# Substitutions in a minibinder against limonene-1,2-epoxide hydrolase

The target is limonene-1,2-epoxide hydrolase from Mycobacteriaceae.

Target sequence: MLGDEGEWVAGPPPIPVTHCAQEAVGLLEGFRANYDLTTIDVELLHIGMSNNVICTERVDHLIDSTGRRFISLPIAGIMRLADKPEADAVEVAYWRDYWDMRDFLDLPTA

Starting binder sequence: HSIKEYFVLFLKLLIKEVEDLIKQVPNSEFAQKAKELAKESKEFIENNKDKDDFEFYKKLFELFEKLMFFIANLILDKIKQQ

Computed backbone of the complex, before any changes:
Amino acid sequence: MLGDEGEWVAGPPPIPVTHCAQEAVGLLEGFRANYDLTTIDVELLHIGMSNNVICTERVDHLIDSTGRRFISLPIAGIMRLADKPEADAVEVAYWRDYWDMRDFLDLPTA
Amino acid sequence: HSIKEYFVLFLKLLIKEVEDLIKQVPNSEFAQKAKELAKESKEFIENNKDKDDFEFYKKLFELFEKLMFFIANLILDKIKQQ
């Protein structure tokens, strides 16, 4: 059984903030089906860290099965880790990426 | 924990999760690349224990996000298997 705080937020804006892993996976399934998303390349530009919070600026390059980068998304993100020192573990308490959905609206439907 | 220790611990957790998921959905189209990434990530941690400069954190985060990507896709494929 996962702990009571197994809930986390993951999702790029302006897409609604997801409230569970199933919603995040559903968004990803759409990217796979509509754009043949197969892998990513992550190009980190800036990272800031303070205690348990990590802030990033990056470009995520989304890659289809032919190896083509069909979109490159500038992203700003915030991630907060929850400390579980008694379990010698860390969990993601919060994850939110900010990006412009308009970069996706201009792509042809796959 | 220092910020480095937090990040490294979380990366190790993700590597373990990937390895467990690959066993559950070995026929997933994401399984082979996820396995290679897990190996690369383990080697990076082992070979860079004393690092804490920008290039170290850049690579650490890039591995982290790629691990998250493959975990999400392996979970999706596990759900489809059921």
């Amino acid at each position: 059984m996962l702990g009571d705080e197994g809930e986390w937020v993951a999702g790029p804006p302006p897409i609604p903030v997801t409230h569970c892993a199933q919603e995040a996976v559903g968004l990803l399934e759409g990217f796979r089906a509509n754009y043949d998303l197969t892998t990513i390349d992550v190009e980190l530009l800036h990272i800031g860290m303070s205690n348990n919070v990590i802030c990033t600026e990056r470009v995520d390059h989304l890659i289809d099965s032919t190896g083509r980068r069909f979109i490159s998304l500038p992203i700003a993100g915030i991630m907060r880790l929850a400390d579980k020192p008694e379990a010698d573990a860390v969990e993601v308490a919060y994850w939110r990426d900010y990006w412009d959905m308009r970069d996706f609206l201009d792509l042809p439907t796959a | 924990h220092s910020i480095k220790e937090y990040f490294v611990l979380f990366l190790k957790l993700l590597i373990k999760e990937v390895e467990d998921l690959i066993k559950q959905v070995p026929n997933s189209e994401f399984a082979q690349k996820a396995k290679e990434l897990a190996k690369e990530s383990k080697e990076f941690i082992e070979n860079n224990k004393d690092k804490d400069d920008f290039e170290f954190y850049k690579k650490l985060f890039e591995l982290f996000e790629k691990l998250m990507f493959f975990i999400a896709n392996l979970i999706l494929d596990k759900i489809k298997q059921q």

All structures and binding outcomes here are computational predictions, and none has been measured.

1. Glu65Ile, Phe69Met and Ile75Met, all in the binder's third helix, give a large predicted loss against the starting design, which is the first template. Ile65 meets target Val42, Leu44 and Ile47 but cannot replace the glutamate's salt bridge to target Arg58. Phe69 lies along target residues Leu37 to Ile40, whereas methionine only grazes the surface. A new contact between Met75 and target Leu28 apparently cannot make up for these losses, and the template stays.

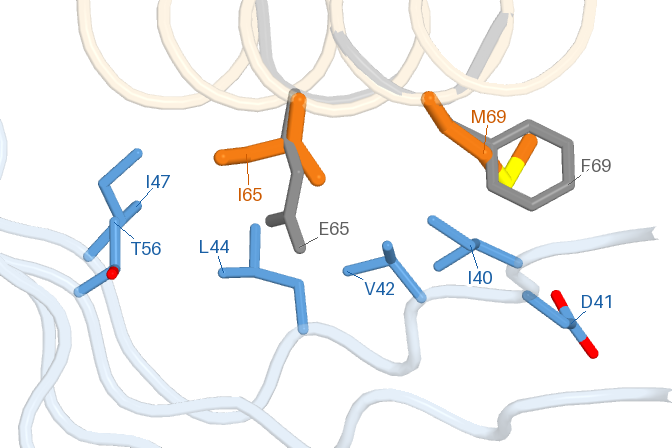
Glu65Ile and Phe69Met near target Ile40, Val42 and Leu44, with the old binder laid onto the new pose, old side chains gray, new ones orange and target residues blue. Each close-up shows one of several predicted models, with close polar atoms joined by dashes; the description keeps to bonds found in a majority of the models.

2. Tyr6Leu, Phe7Ile and Leu9Val, in the first helix, are predicted to destabilize the complex severely. In the template, Tyr6 hydrogen-bonds to target Asp83, Phe7 rests on target Met49 and Ile54, and Leu9 touches target Val90. The variant cannot be placed reliably on the target, so its contacts are unknown. Shrinking all three side chains may leave this helix with too little grip. The variant is dropped.

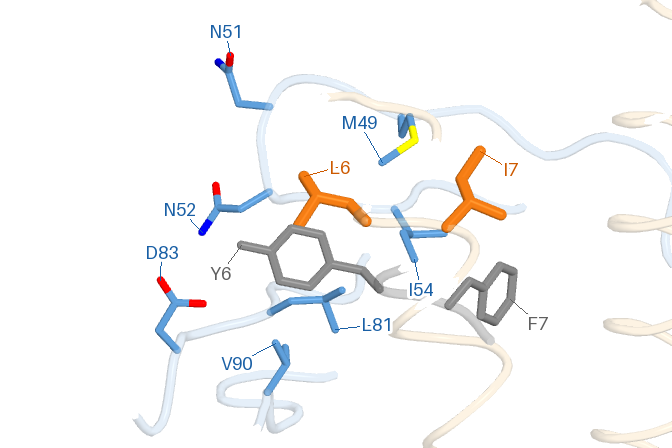
Tyr6Leu and Phe7Ile with target Met49, Ile54, Asp83 and Val90.

3. With Glu62Leu, Glu65Tyr and Ile75Val, the design is expected to be a weaker binder. Leu62 stays against target Val42 and Leu44 but has no polar group to keep the hydrogen bond to the Leu44 backbone. Tyr65 still touches target Arg58 and hydrogen-bonds to target Asp60, though the salt bridge is gone, and Val75 reaches target Val25. The lost polar contacts may outweigh the added packing. The template is unchanged.

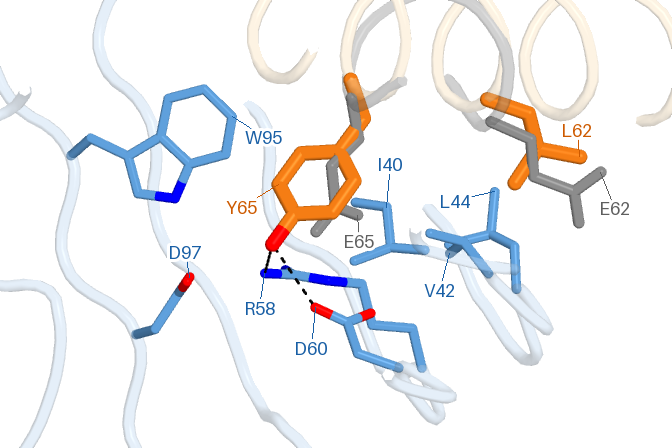
Glu65Tyr and Glu62Leu with target Val42, Leu44, Arg58 and Asp60.

4. Leu13Gln, Phe30Tyr and Phe61Tyr, one in each helix, bring a predicted gain. Leu13 hardly reaches target Val90, but glutamine sits against it and hydrogen-bonds to its backbone. Tyr30 keeps the ring's contacts and adds hydrogen bonds to target Arg32 and the backbone of target Leu37. Tyr61 bonds to target Arg58 and extends its packing to target Ile54 and Met79. Adding hydrogen bonds without giving up packing probably helps, though no single substitution can be credited. This variant becomes the template.

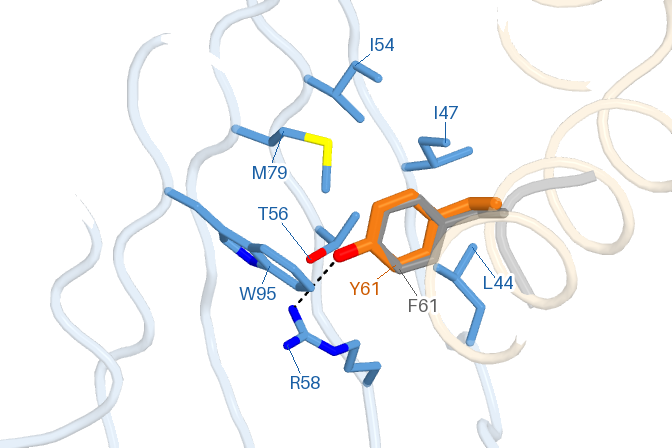
Phe61Tyr among target Leu44, Ile47, Ile54, Thr56, Arg58 and Met79.

5. Phe7Tyr, Tyr61Glu and Glu65His leave predicted binding about the same. Tyr7 keeps target Ile54 and exchanges target Met49 and Leu81 for Ile47. Glu61 retains only target Leu44, and His65 loses the salt bridge while staying against target Arg58 and Trp95. Binder Ile3 picks up contacts around target Met49, but the contacts do not fully explain why so much loss is tolerated. The template is kept.

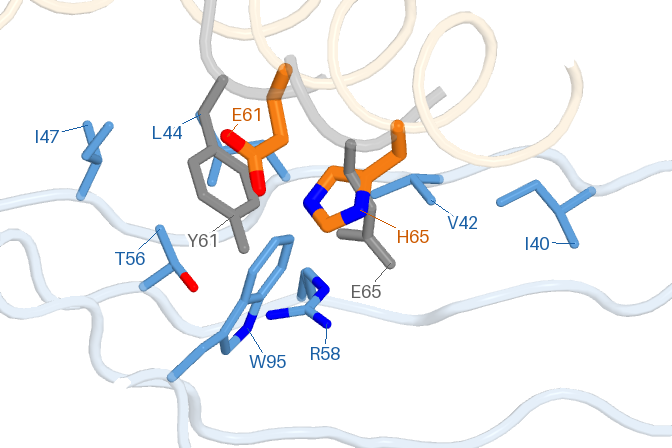
Tyr61Glu and Glu65His with target Val42, Leu44, Arg58 and Trp95.

6. Phe7Leu, Tyr61Phe and Glu65Thr are predicted to diminish binding sharply. Leu7 holds on to target Ile54 alone. Phe61 packs much as the tyrosine does but lacks its hydrogen bond to target Arg58, and Thr65 touches only target Val42. Unlike histidine, threonine reaches neither Arg58 nor Trp95 on the target, which suggests that reach matters at binder position 65. None of these substitutions is retained.

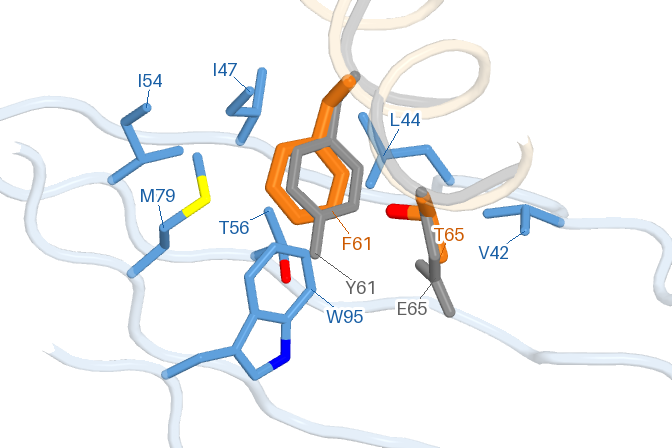
Tyr61Phe and Glu65Thr with target Val42, Leu44, Met79 and Trp95.

7. Combining Gln13Lys, Glu65Ser and Ile71Leu produces a large predicted loss. Lys13 gives up the hydrogen bond to the backbone of target Val90, and the short Ser65 keeps only target Val42. Leu71 touches target Met1 just as isoleucine does. Binder Tyr30 also loses its hydrogen bonds, so the cost may be spread over all three helices. The template stands.

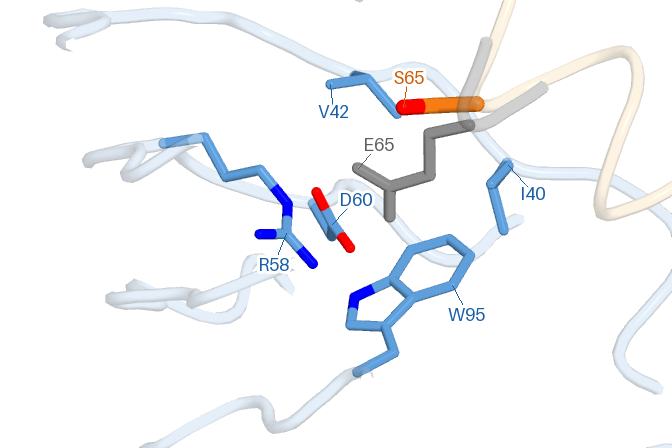
Glu65Ser with target Ile40, Val42, Arg58, Asp60 and Trp95.

8. The variant carrying Glu65Val, Phe70Gln and Asn73Glu is expected to be a much weaker binder. Val65 is another short side chain confined to target Val42, and Gln70 loses the ring's contact with target Thr39. Asn73 hydrogen-bonds to target Arg32, whereas Glu73 merely brushes it, so an opposite charge nearby does not guarantee a salt bridge. The variant is set aside.

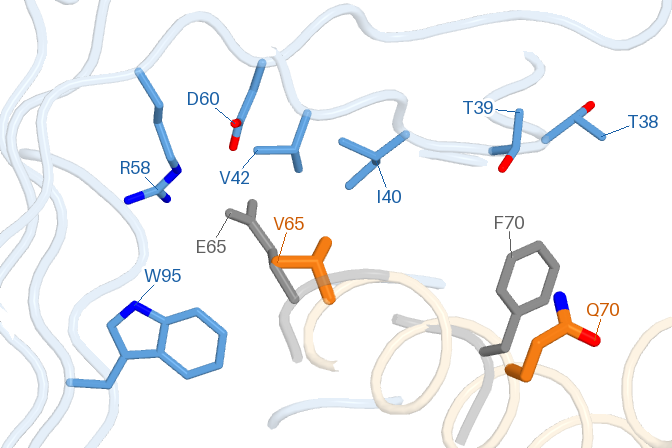
Glu65Val and Phe70Gln with target Thr39, Val42, Arg58 and Trp95.

9. Tyr61Trp, Lys66Thr and Leu76His make no appreciable difference to predicted binding. Trp61 covers much the same hydrophobic patch and adds target Trp95, but forms no hydrogen bond to target Arg58. Thr66 largely withdraws from target Ile40, while His76 preserves the leucine's contacts and adds a hydrogen bond to target Arg32. These exchanges plausibly cancel, and the template remains.

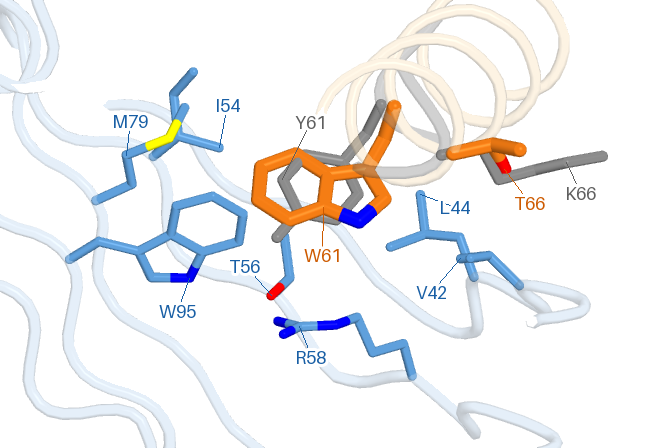
Tyr61Trp and Lys66Thr with target Val42, Arg58, Met79 and Trp95.

10. Phe54Val, Glu62Lys and Lys66Met, along the third helix, are predicted to boost binding. Lys62 trades the hydrogen bond to the backbone of target Leu44 for a salt bridge with target Asp41. Met66 lies against target Ile40 as lysine does, offering an uncharged chain to a hydrophobic partner. Val54 nearly loses target Ile47, while binder Ile3 gains target Met49, Asn52 and Ile54. The new charge pair is a plausible contributor, though it is not tested alone. All three substitutions enter the template.

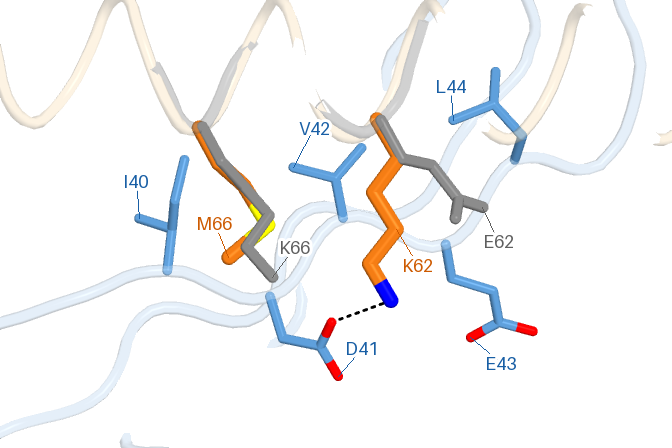
Glu62Lys and Lys66Met with target Ile40, Asp41, Val42 and Leu44.

11. After Ile3Met, Tyr6Lys and Ile79Lys, the predicted stability of the complex is essentially unchanged. Lys6 replaces the tyrosine's hydrogen bond to target Asp83 with a salt bridge, but sheds its packing against target Leu81 and Ala82. Met3 keeps only target Met49, and binder position 79 scarcely meets the target with either side chain. Charge pairing may compensate for the reduced packing. The template is not replaced.

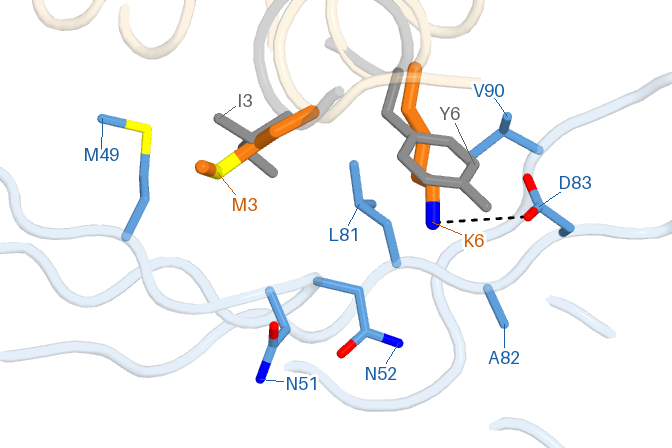
Tyr6Lys and Ile3Met with target Met49, Leu81, Asp83 and Val90.

12. Ile3Tyr, Tyr6Lys and Phe70Gln are together predicted to be neutral. Lys6 again pairs with target Asp83, and Tyr3 moves off target Met49 and Ile54 to lie against target Asn51 and Asn52. Binder position 70 makes only glancing contact before and after. Position 3 thus seems to accept quite different bulky side chains. The same template continues.

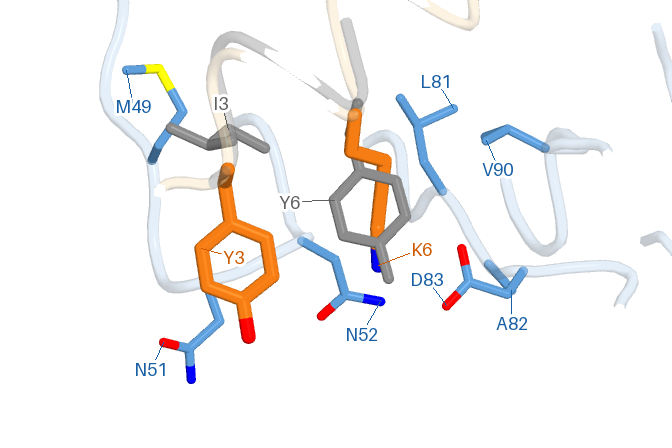
Tyr6Lys and Ile3Tyr with target Asn51, Asn52, Asp83 and Val90.

13. Phe10Val, Phe69Val and Lys80Glu are predicted to destabilize the complex greatly. In the template, Phe10 covers target Val90 to Val92, and Phe69 covers target Leu37 to Ile40. No dependable bound arrangement emerges for the variant. Glu80 should in principle relieve the repulsion between binder Lys80 and target Arg32, so cutting two rings down to valine is the likelier cause. The variant is discarded.

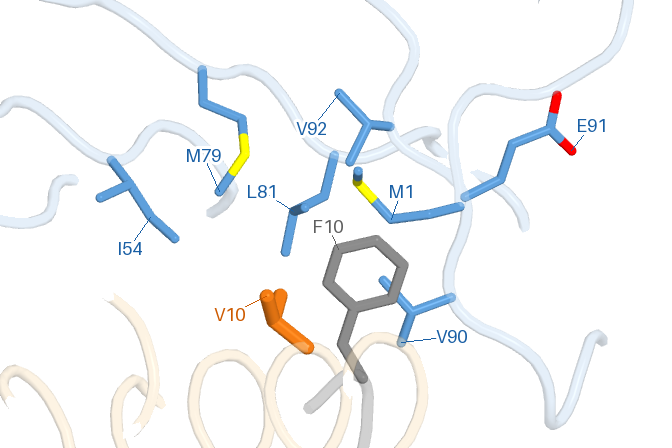
Phe10Val with target Leu81, Val90, Glu91 and Val92.

14. With Tyr6Lys, Phe10Leu and Ala72Leu, the design is expected to be a stronger binder. Ala72 only skims target Leu28, whereas leucine fits against a hydrophobic patch of target Trp8, Ala21, Ala24, Val25 and Leu28. Leu10 keeps target Val92 and gains target Leu81. Lys6 pairs with target Asp83 and also hydrogen-bonds to target Asn52. Since Lys6 appears in two neutral variants, the leucines may account for the difference, but neither is isolated. This variant is the new template.

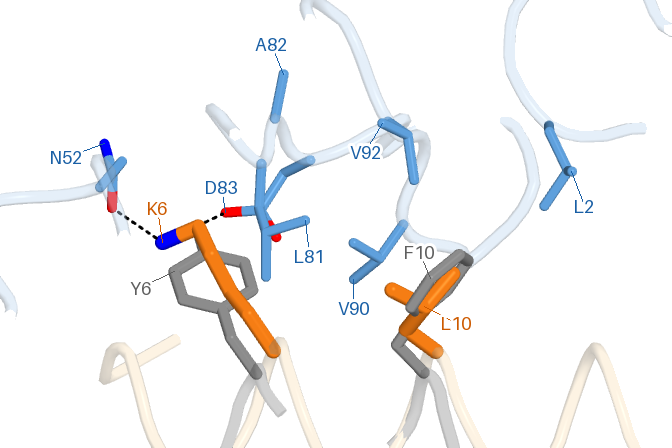
Tyr6Lys and Phe10Leu with target Asn52, Leu81, Asp83 and Val92.

15. Tyr61Phe, Phe64Leu and Leu72Ala yield neither a predicted gain nor a loss. Ala72 retains only target Leu28, and Leu64 lets go of target Val92. Phe61 loses hydrogen bonds to target Arg58 and Trp95 but packs more widely, reaching target Ile47 and Ile54. That packing may offset the losses, and the result cautions against crediting the previous gain to Leu72 alone. The template holds.

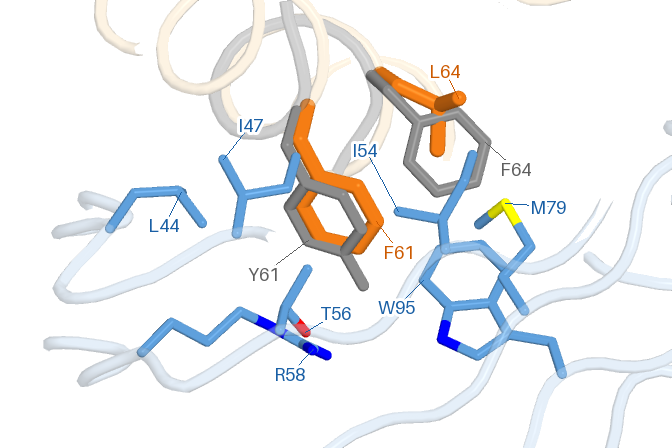
Tyr61Phe and Phe64Leu with target Ile47, Ile54, Arg58, Met79 and Trp95.

16. Leu9Lys, Leu72Tyr and Asn73Leu leave expected binding level with the template. Lys9 stays on target Val90 and adds a salt bridge to target Asp88 and a hydrogen bond to its backbone. Tyr72 keeps part of the leucine's patch but misses target Trp8 and Ala21, and Leu73 forfeits the hydrogen bonds to target Arg32. Added contacts on the first helix may balance those lost on the third. These substitutions are not carried forward.

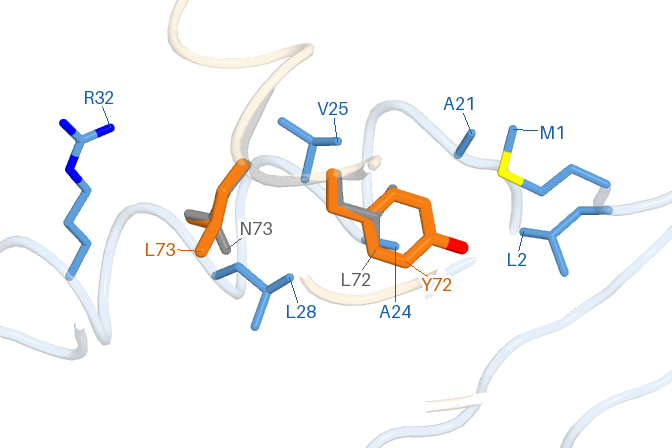
Leu72Tyr and Asn73Leu with target Ala21, Ala24, Val25, Leu28 and Arg32.

The best design overall is variant 14, a large predicted gain over the start, with a confidently modelled interface. It carries Tyr6Lys, Phe10Leu, Leu13Gln, Phe30Tyr, Phe54Val, Phe61Tyr, Glu62Lys, Lys66Met and Ala72Leu.

Final binder sequence: HSIKEKFVLLLKQLIKEVEDLIKQVPNSEYAQKAKELAKESKEFIENNKDKDDVEFYKKLYKLFEMLMFFILNLILDKIKQQ

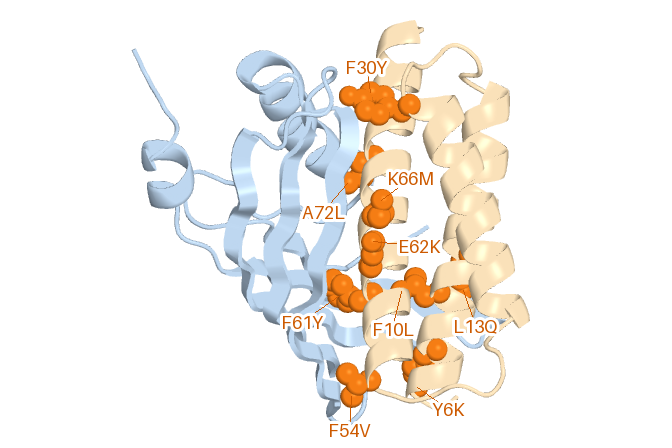
The whole final complex, with the target pale blue, the binder pale orange and side chains that differ from the start as orange spheres.

The predictions favor a binder whose first and third helices combine hydrophobic packing with well-placed polar groups, although each preference is inferred from grouped substitutions. On the first helix, they favor an aromatic residue at position 7 and leucine or phenylalanine at 10, facing target Ile54, Leu81 and Val92. Lysine or tyrosine at 6 suits target Asp83, and glutamine at 13 reaches the backbone of target Val90. On the second helix, tyrosine at 30 engages target Arg32.

On the third helix, the favored residues are an aromatic at 61, lysine at 62 for target Asp41, methionine at 66 and phenylalanine at 69 around target Ile40, and leucine at 72, though positions 61 and 72 tolerate alternatives. Position 65 does best with a side chain that reaches target Arg58: glutamate is retained, histidine is tolerated in one combination, and tyrosine accompanies a predicted loss despite its reach. The changes to avoid are those that accompany the largest predicted losses, chiefly serine, threonine, valine or isoleucine at 65, valine at 10, and removal of the rings at 7 and 69.